# Reshaping a nanobody against a MoaD/ThiS family protein

The target was an alphaproteobacterial member of the MoaD/ThiS family, a group of small proteins best known as sulfur carriers. The site spanned several strands, nearby loops, a helix residue and both tails of the chain.

Target sequence: MPEQAVAPHPNPLPMLERGTGKGNGSPMAHVTLIGNLRQFTGGVTELDIEAANVRQLFVRLGEKHPALAPHLEKGLAVAIDGQIYQDALLQQIGSDSEVHILPQIAGG

Starting nanobody: QVQLVESGGGSVQAGGSLRLSCAASGYVDSIDGIAWFRQAPGKGDERVAVIRRSDGATNYADSVKGRFTISQDNAKNTVYLQMNSLKPEDTALYYCASYLEIEGIPFYMNWGQGTQVTVSS

A model of the two together, with the target as the first chain:
Amino acid sequence: MPEQAVAPHPNPLPMLERGTGKGNGSPMAHVTLIGNLRQFTGGVTELDIEAANVRQLFVRLGEKHPALAPHLEKGLAVAIDGQIYQDALLQQIGSDSEVHILPQIAGG
Amino acid sequence: QVQLVESGGGSVQAGGSLRLSCAASGYVDSIDGIAWFRQAPGKGDERVAVIRRSDGATNYADSVKGRFTISQDNAKNTVYLQMNSLKPEDTALYYCASYLEIEGIPFYMNWGQGTQVTVSS
């Protein structure tokens, strides 16, 4: 049962960084690994990754945790500020966005 | 995929009632439930109510508790938001989203386009 009183903002664009879309200095994403993905980082579940989009995020996350890289290459879904994205490598990530890396979820 | 279409919005005087509908189609068994959100002019989005499809469990924002009721008719794949004792502050674009619950956290996908509710004093 979802228990949070206020859900994440449904707008996929980050609110705090909307005016800075310059591309200099990548925003810091607060990344949480969900489910069995945690086994590929030796138990690290939360980390901060500097990334402007999902492609950069996956590359840098795989560099930091090489055992995770093959799973990222298969195309995992991500939730950015509570909204799920699949197959959206160019999706932008805002400064201080909450990003959840999701294990494979059931397709439609 | 799942598609969501809202209906039932309109204009009403303060103290009045409206019932919104969120009709779901497609692979509706792939979602864990439906939430209603609203966006008032000049404000961020607020999750108003949520219902879990499997057991009908609900949750509400404090701003609407006691006035709004979310319900579902799974034979029609439709979720309703009954809005009573409406106030001008309830004026907003109301829209629904499907969610998946993973480790107790809702993640939203499949968004409707919304239906406007305007409450005049």
């Amino acid at each position: 049962m979802p228990e949070q009183a206020v859900a994440p903002h449904p707008n996929p664009l980050p609110m705090l960084e909307r005016g800075t879309g310059k591309g200099n200095g990548s925003p810091m994403a607060h990344v949480t690994l969900i489910g069995n993905l945690r086994q590929f980082t030796g138990g690290v579940t939360e980390l901060d990754i500097e990334a402007a989009n999902v492609r950069q995020l996956f590359v840098r996350l795989g560099e930091k945790h090489p055992a995770l890289a093959p799973h990222l290459e298969k195309g995992l879904a991500v939730a950015i500020d509570g909204q799920i994205y699949q197959d959206a490598l160019l999706q932008q990530i805002g400064s201080d966005s909450e990003v959840h890396i999701l294990p494979q979820i059931a397709g439609g | 995929q799942v598609q969501l279409v809202e209906s039932g919005g309109g204009s009403v005087q303060a103290g009045g009632s409206l019932r919104l509908s969120c009709a779901a189609s497609g692979y509706v068994d792939s979602i864990d439930g439906i939430a209603w959100f609203r966006q008032a002019p000049g404000k961020g989005d607020e999750r108003v109510a949520v219902i879990r499809r499997s057991d009908g469990a609900t949750n509400y924002a404090d701003s609407v508790k006691g006035r709004f009721t979310i319900s579902q008719d799974n034979a029609k794949n439709t979720v309703y938001l009954q809005m009573n004792s409406l106030k001008p502050e309830d004026t907003a674009l109301y829209y629904c989203a499907s969610y998946l619950e993973i480790e107790g956290i809702p993640f939203y996908m499949n968004w409707g386009q919304g239906t406007q509710v305007t409450v005049s004093s």

Every structure and outcome here came from computation, and none was measured. Residues are numbered sequentially along each chain, without an antibody numbering scheme.

The starting binder met the target mostly through CDR3, its third antigen-binding loop. In each round, a script made one or two replacements in the best design so far, called the reference.

## Round 1: Ala57Ser and Ile102Phe

The binder's Ala57, in CDR2, touched target Met1, while Ile102, in CDR3, rested against target Leu102. Judged against the reference, the pair diminished predicted binding and was dropped. The variant had no reliable placement on the target, and the effects of the added hydroxyl and the larger ring could not be separated.

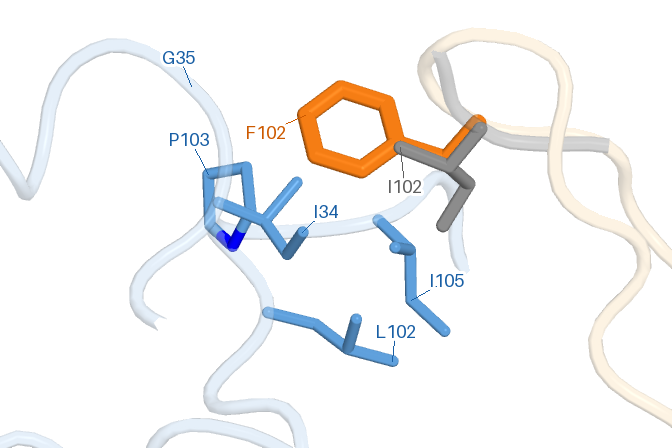
Ile102Phe overlaid on the earlier pose near target Ile34, Leu102 and Pro103, with the old side chain gray, the new one orange and target residues blue. In every panel, a dashed line is a polar contact in that particular model; the text goes by what most predictions agree on, which may be fewer bonds.

## Round 2: Met109Gln

Met109, in CDR3, lay against target Ile84. In the Met109Gln variant, predicted recognition of the target was better, and it became the reference.

Glutamine kept the Ile84 contact. Elsewhere, binder Ile102 gained target Ile34, and binder Ala57 left Met1. Glutamine offers similar reach with a polar tip, which may suit a partly exposed position, but the contacts did not clearly explain the gain.

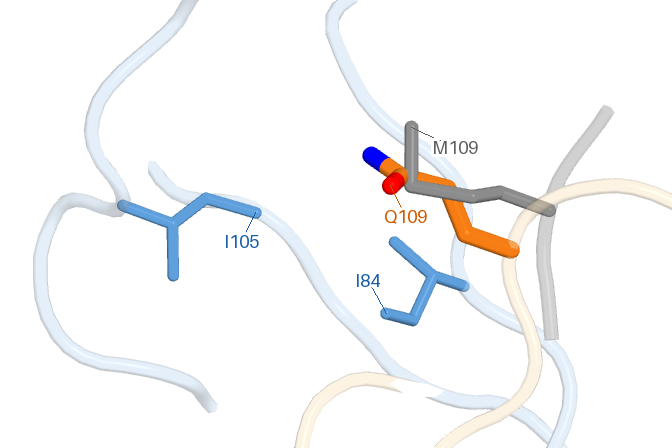
Met109Gln beside target Ile84 and Ile105.

## Round 3: Ile102Leu and Phe107Ser

In CDR3, Ile102 now touched target Ile34 and Leu102, and Phe107 sat among target Ala79, Ile84, His100 and Leu102. The pair went down as a large predicted regression, with no dependable pose. A small, polar serine would probably leave that mostly nonpolar patch uncovered, though either replacement could have contributed.

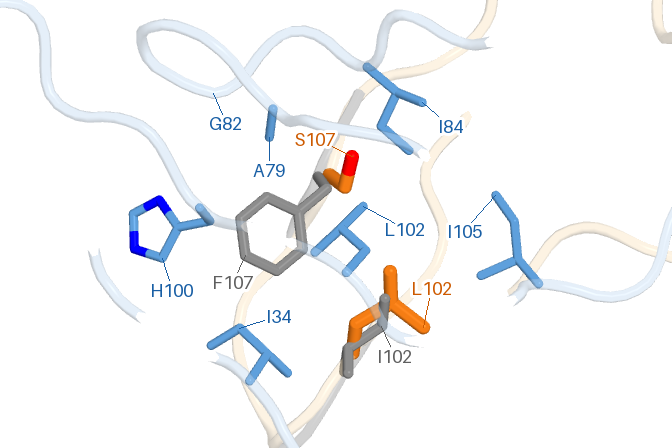
Phe107Ser and Ile102Leu on the earlier pose, with target Ile34, Ala79, Ile84, His100 and Leu102.

## Round 4: Leu100Phe and Phe107Ala

Leu100, a CDR3 residue touching target Ile84 and Ile105, became phenylalanine, while Phe107, on the patch around Ile84, became alanine. The computed verdict was that binding worsened sharply. No convincing complex emerged. A ring added at 100 apparently could not make up for one removed at 107, and may have caused crowding itself.

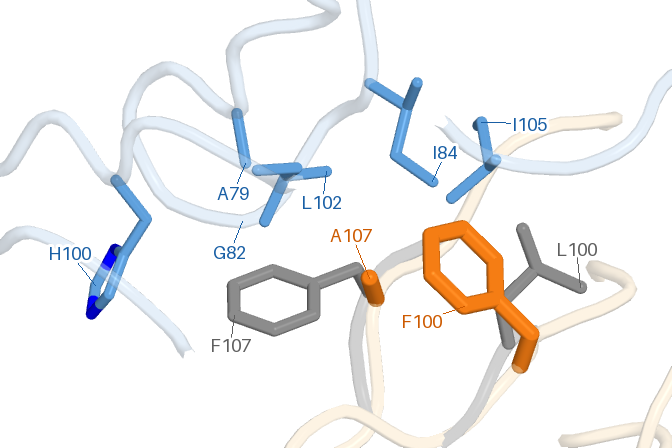
Phe107Ala and Leu100Phe on the earlier pose, near target Ala79, Ile84, His100 and Ile105.

## Round 5: Tyr27Leu and Glu103Arg

Tyr27, in CDR1, touched the target's terminal Gly108. Glu103, in CDR3, lay against target Ile34, hydrogen-bonded to the Gly35 backbone and formed a salt bridge with Arg38. Basically, these replacements pushed predicted binding far downward.

The pose became uncertain. Arginine would put a positive charge beside the target's own, a plausible source of repulsion, but the loss of tyrosine was not tested separately.

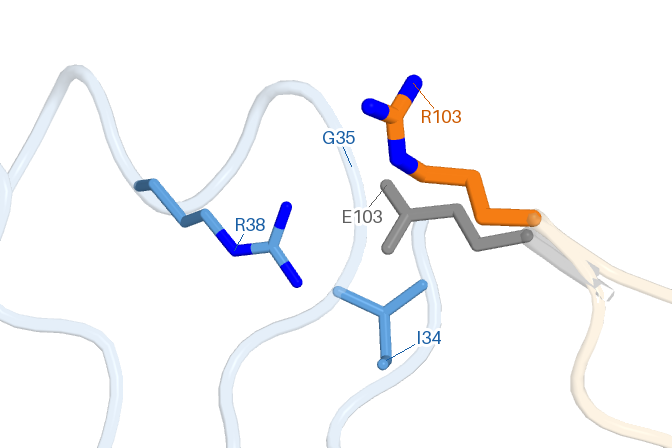
Glu103Arg on the earlier pose, beside target Ile34, Gly35 and Arg38.

## Round 6: Ser54Ile and Glu103Asp

Ser54, in CDR2, had no lasting target contact. Glu103, the partner of target Gly35 and Arg38, kept its charge this time but lost a methylene group. Compared with the reference, the pair greatly weakened predicted binding and gave no trustworthy pose. Aspartate may be too short to reach both partners, although isoleucine could also have disturbed CDR2.

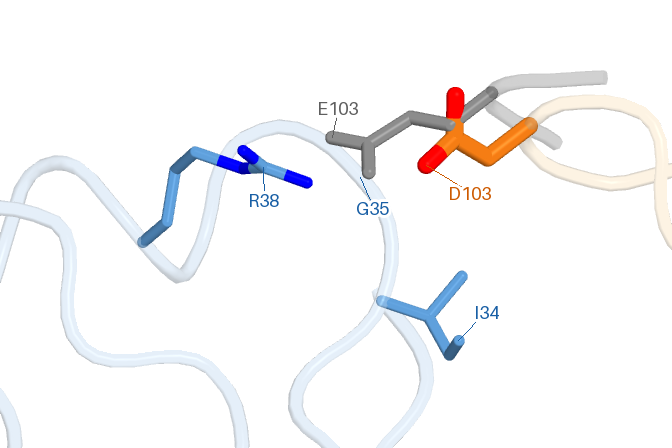
Glu103Asp with target Ile34, Gly35 and Arg38.

## Round 7: Phe107Trp

The binder's Phe107, nestled against target Ala79, Ile84, His100 and Leu102, was exchanged for a larger aromatic residue. Modelled recognition of the target was much poorer, and the binder could not be placed reliably. This lone replacement suggested that being aromatic was not enough: the space may fit a phenyl ring but not an indole.

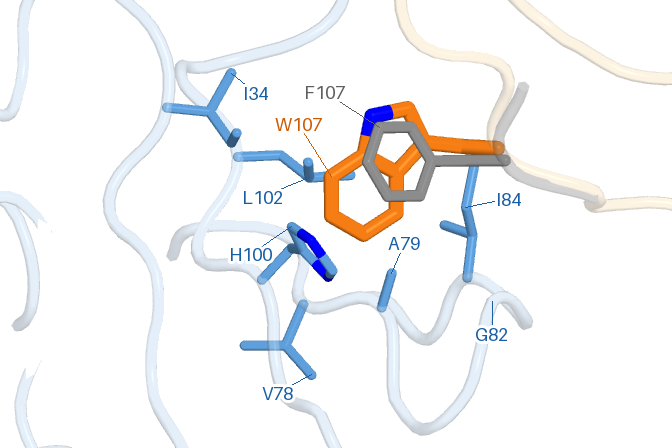
Phe107Trp on the earlier pose, among target Ala79, Ile84, His100 and Leu102.

## Round 8: Ile102Leu

The binder's Ile102, touching target Ile34 and Leu102, became its isomer leucine. The result was a steep predicted regression, with no credible pose to explain it. Moving the side chain's branch point may have altered packing or loop shape. It also meant that serine could not take sole blame for round 3.

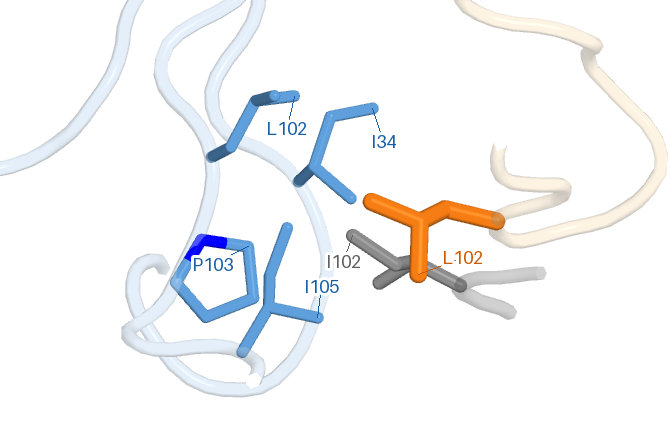
Binder Ile102Leu near target Ile34, Leu102, Pro103 and Ile105.

## Round 9: Phe107Thr

Threonine replaced the binder ring that covered target Ala79, Ile84, His100 and Leu102. The verdict on predicted binding was much worse, and the pose was unresolved. With both a smaller polar residue and a larger aromatic one faring badly alone, phenylalanine looked closely matched to this patch.

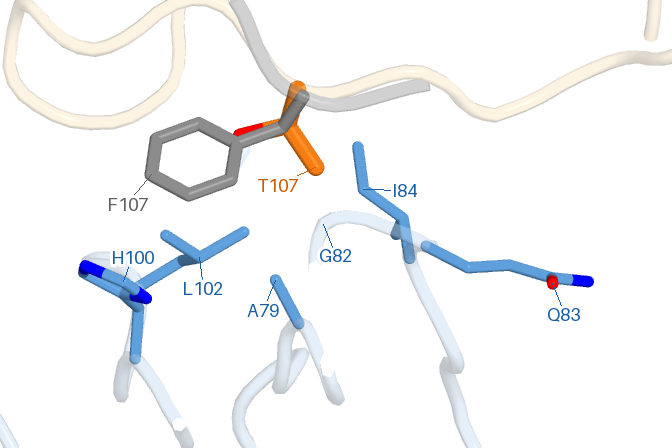
Phe107Thr on the earlier pose, facing target Ala79, Ile84, His100 and Leu102.

## Round 10: Gln109Val

The binder's Gln109, resting on target Ile84, became valine. This sent predicted binding sharply downward and left no clear placement. Methionine and glutamine are both long and flexible, so short valine, branched next to the backbone, may have lacked the reach or shape needed here.

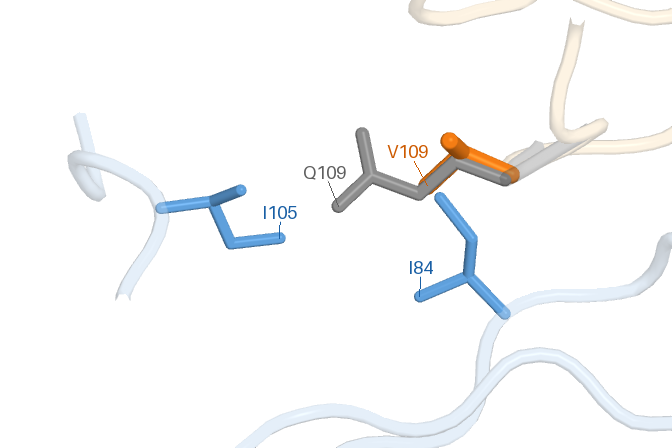
Gln109Val on the earlier pose, next to target Ile84 and Ile105.

## Round 11: Phe107Lys and Tyr108Ile

Phe107 covered the target's nonpolar patch, and its CDR3 neighbor Tyr108 made backbone-to-backbone hydrogen bonds with target Gly82 and Ile84. Set against the reference, the pair severely diminished predicted binding. No reliable complex was found. Burying lysine's charge would probably be costly, though isoleucine's share remained unknown.

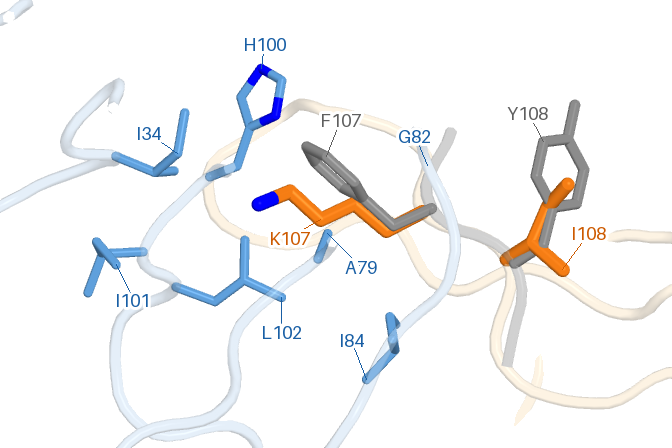
Phe107Lys and Tyr108Ile on the earlier pose, with target Ala79, Gly82, Ile84 and His100.

## Round 12: Leu100Ser and Phe107Thr

Binder Leu100 touched target Ile84 and Ile105, and Phe107 also leaned on Ile84. With both made small and polar, predicted recognition was far poorer and the pose indeterminate. Lost hydrophobic packing was a likely cause, but Phe107Thr had been very damaging alone, so this said little about serine. The round 2 design remained the reference.

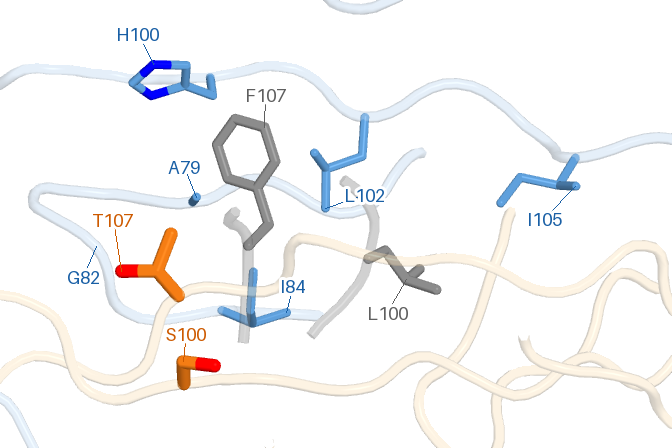
Phe107Thr and Leu100Ser near target Ala79, Ile84, His100 and Ile105.

## Round 13: Pro106Leu and Tyr108Asn

In the reference's CDR3, Pro106 had no persistent target contact, and Tyr108 paired its backbone with target Gly82 and Ile84. The variant registered a predicted improvement, and both replacements were carried forward.

Leu106 reached target Pro2. Asn108 kept the backbone pairing and added a hydrogen bond, involving backbone, with target Gln83. Binder Gln109 and Trp111 also gained hydrogen bonds to Gln83, while Ile102 lost target Ile34 and Trp111 lost target Pro10. Removing a rigid proline, a bulky tyrosine or both may have let the loop settle along the target strand.

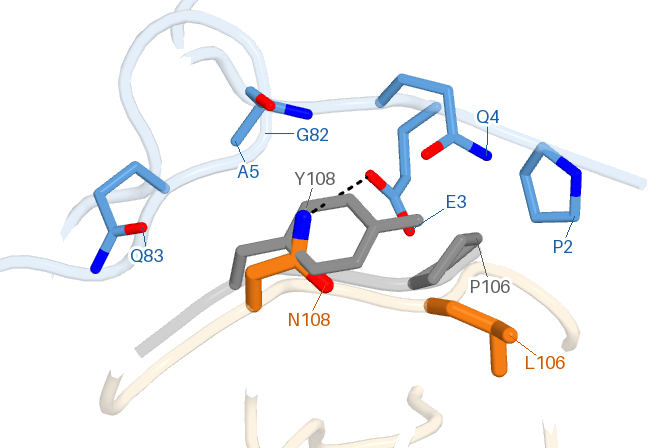
Tyr108Asn and Pro106Leu with target Pro2, Gln4, Gly82 and Gln83.

## Round 14: Leu100Gly

Glycine removed the side chain with which binder Leu100 met target Ile84 and Ile105. By the computed verdict, binding worsened greatly, so leucine stayed. There was no firm pose, but glycine probably both gave up hydrophobic packing and loosened CDR3.

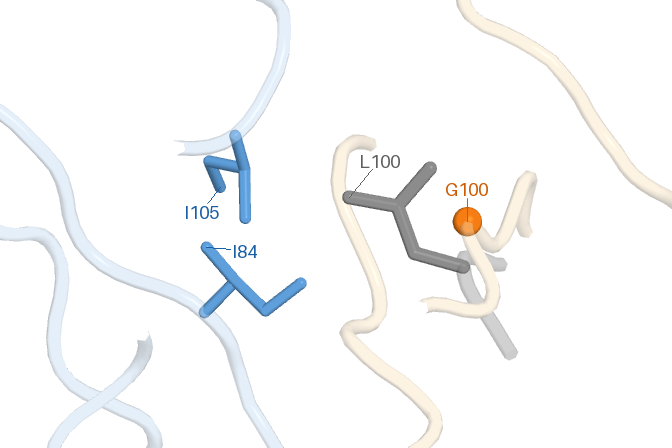
Leu100Gly on the earlier pose, beside target Ile84 and Ile105.

## Round 15: Ile102Phe and Leu106Arg

Binder Ile102 touched target Leu102, and binder Leu106 touched target Pro2. Together, the replacements pushed predicted binding upward, giving a new reference.

Phe102 spread across target Ile34, Leu102 and Pro103. Arg106 kept Pro2, lay against and hydrogen-bonded to target Gln4, and paired its backbone with Glu3 and Ala5. Broader nonpolar contact and a better hold on the N-terminal tail could both have helped. Ile102Phe had been in the losing pair of round 1, so its companion replacement or the surrounding loop likely mattered.

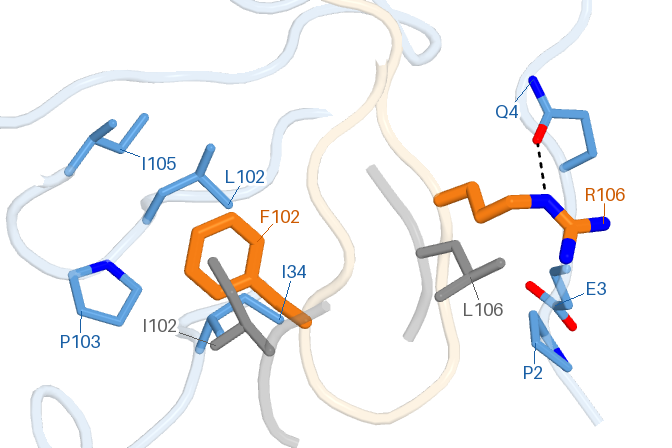
Leu106Arg and Ile102Phe with target Pro2, Glu3, Gln4, Ile34, Leu102 and Pro103.

## Round 16: Ser30Met and Phe102Ile

Ser30, in CDR1, only grazed target Ala106, while binder Phe102 covered target Ile34, Leu102 and Pro103. Relative to the reference, the pair reduced predicted binding and was not kept.

Met30 settled against Ala106, but Ile102 retained only target Leu102. Binder Tyr27 lost target Gly107, and Trp111 traded target Pro8 for His9. The loss was consistent with a useful ring at 102, although methionine's effect was not isolated.

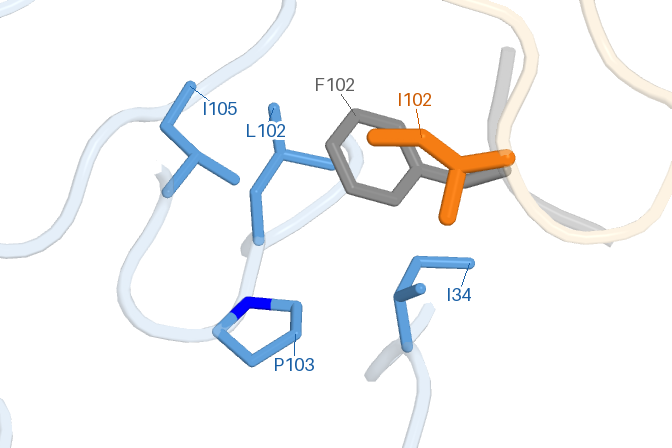
Binder Phe102Ile near target Ile34, Leu102, Pro103 and Ile105.

## Round 17: Gly104Asn

Gly104, in CDR3, shared a backbone-to-backbone hydrogen bond with target Glu3. In the Gly104Asn variant, predicted recognition was about the same, and the reference stood.

The pose shifted, leaving Asn104 without a stable contact. Binder Phe107 lost target Gly82, and Trp111 again moved from Pro8 to His9. The contacts did not explain why these changes cost so little.

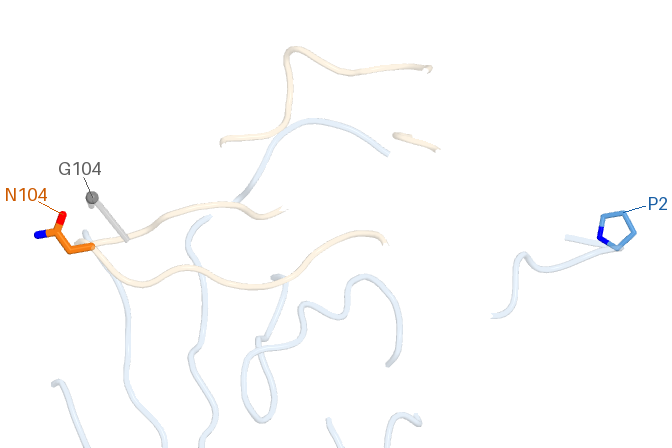
Gly104Asn beside target Pro2.

## The resulting design

The best design came from round 15 and was predicted to bind far better than the start. It carried Ile102Phe, Pro106Arg, Tyr108Asn and Met109Gln, all in CDR3, and its interface was modelled with confidence.

Final nanobody: QVQLVESGGGSVQAGGSLRLSCAASGYVDSIDGIAWFRQAPGKGDERVAVIRRSDGATNYADSVKGRFTISQDNAKNTVYLQMNSLKPEDTALYYCASYLEFEGIRFNQNWGQGTQVTVSS

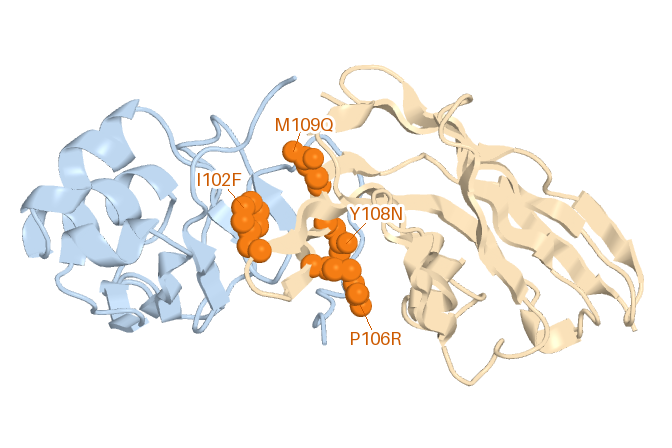
The whole final complex, with the target pale blue, the binder pale orange and side chains that differ from the start as orange spheres.

## What this target wants from a binder

The predictions favored a hydrophobic center built from CDR3: Phe107 against target Ala79, Gly82, Ile84, His100 and Leu102, and Leu100 against target Ile84 and Ile105. At binder position 102, they favored phenylalanine when it came with Arg106.

Around that center, they favored polar contacts. Binder Glu103 reached target Gly35 and Arg38, Arg106 held the target's N-terminal tail, and Asn108 and the long, flexible Gln109 followed target Gly82 to Ile84. Many of these hydrogen bonds used backbone atoms, so loop shape probably mattered alongside side-chain chemistry. Binder Tyr27 and the framework residues Asp45, Arg47, Tyr95 and Trp111 added contacts with the target's tails.

The clearest things to avoid, each predicted to be very costly alone, were tryptophan or threonine at binder position 107, glycine at 100, leucine at 102 and valine at 109. Shortening Glu103 or reversing its charge also looked unfavorable, though that evidence came only from paired replacements.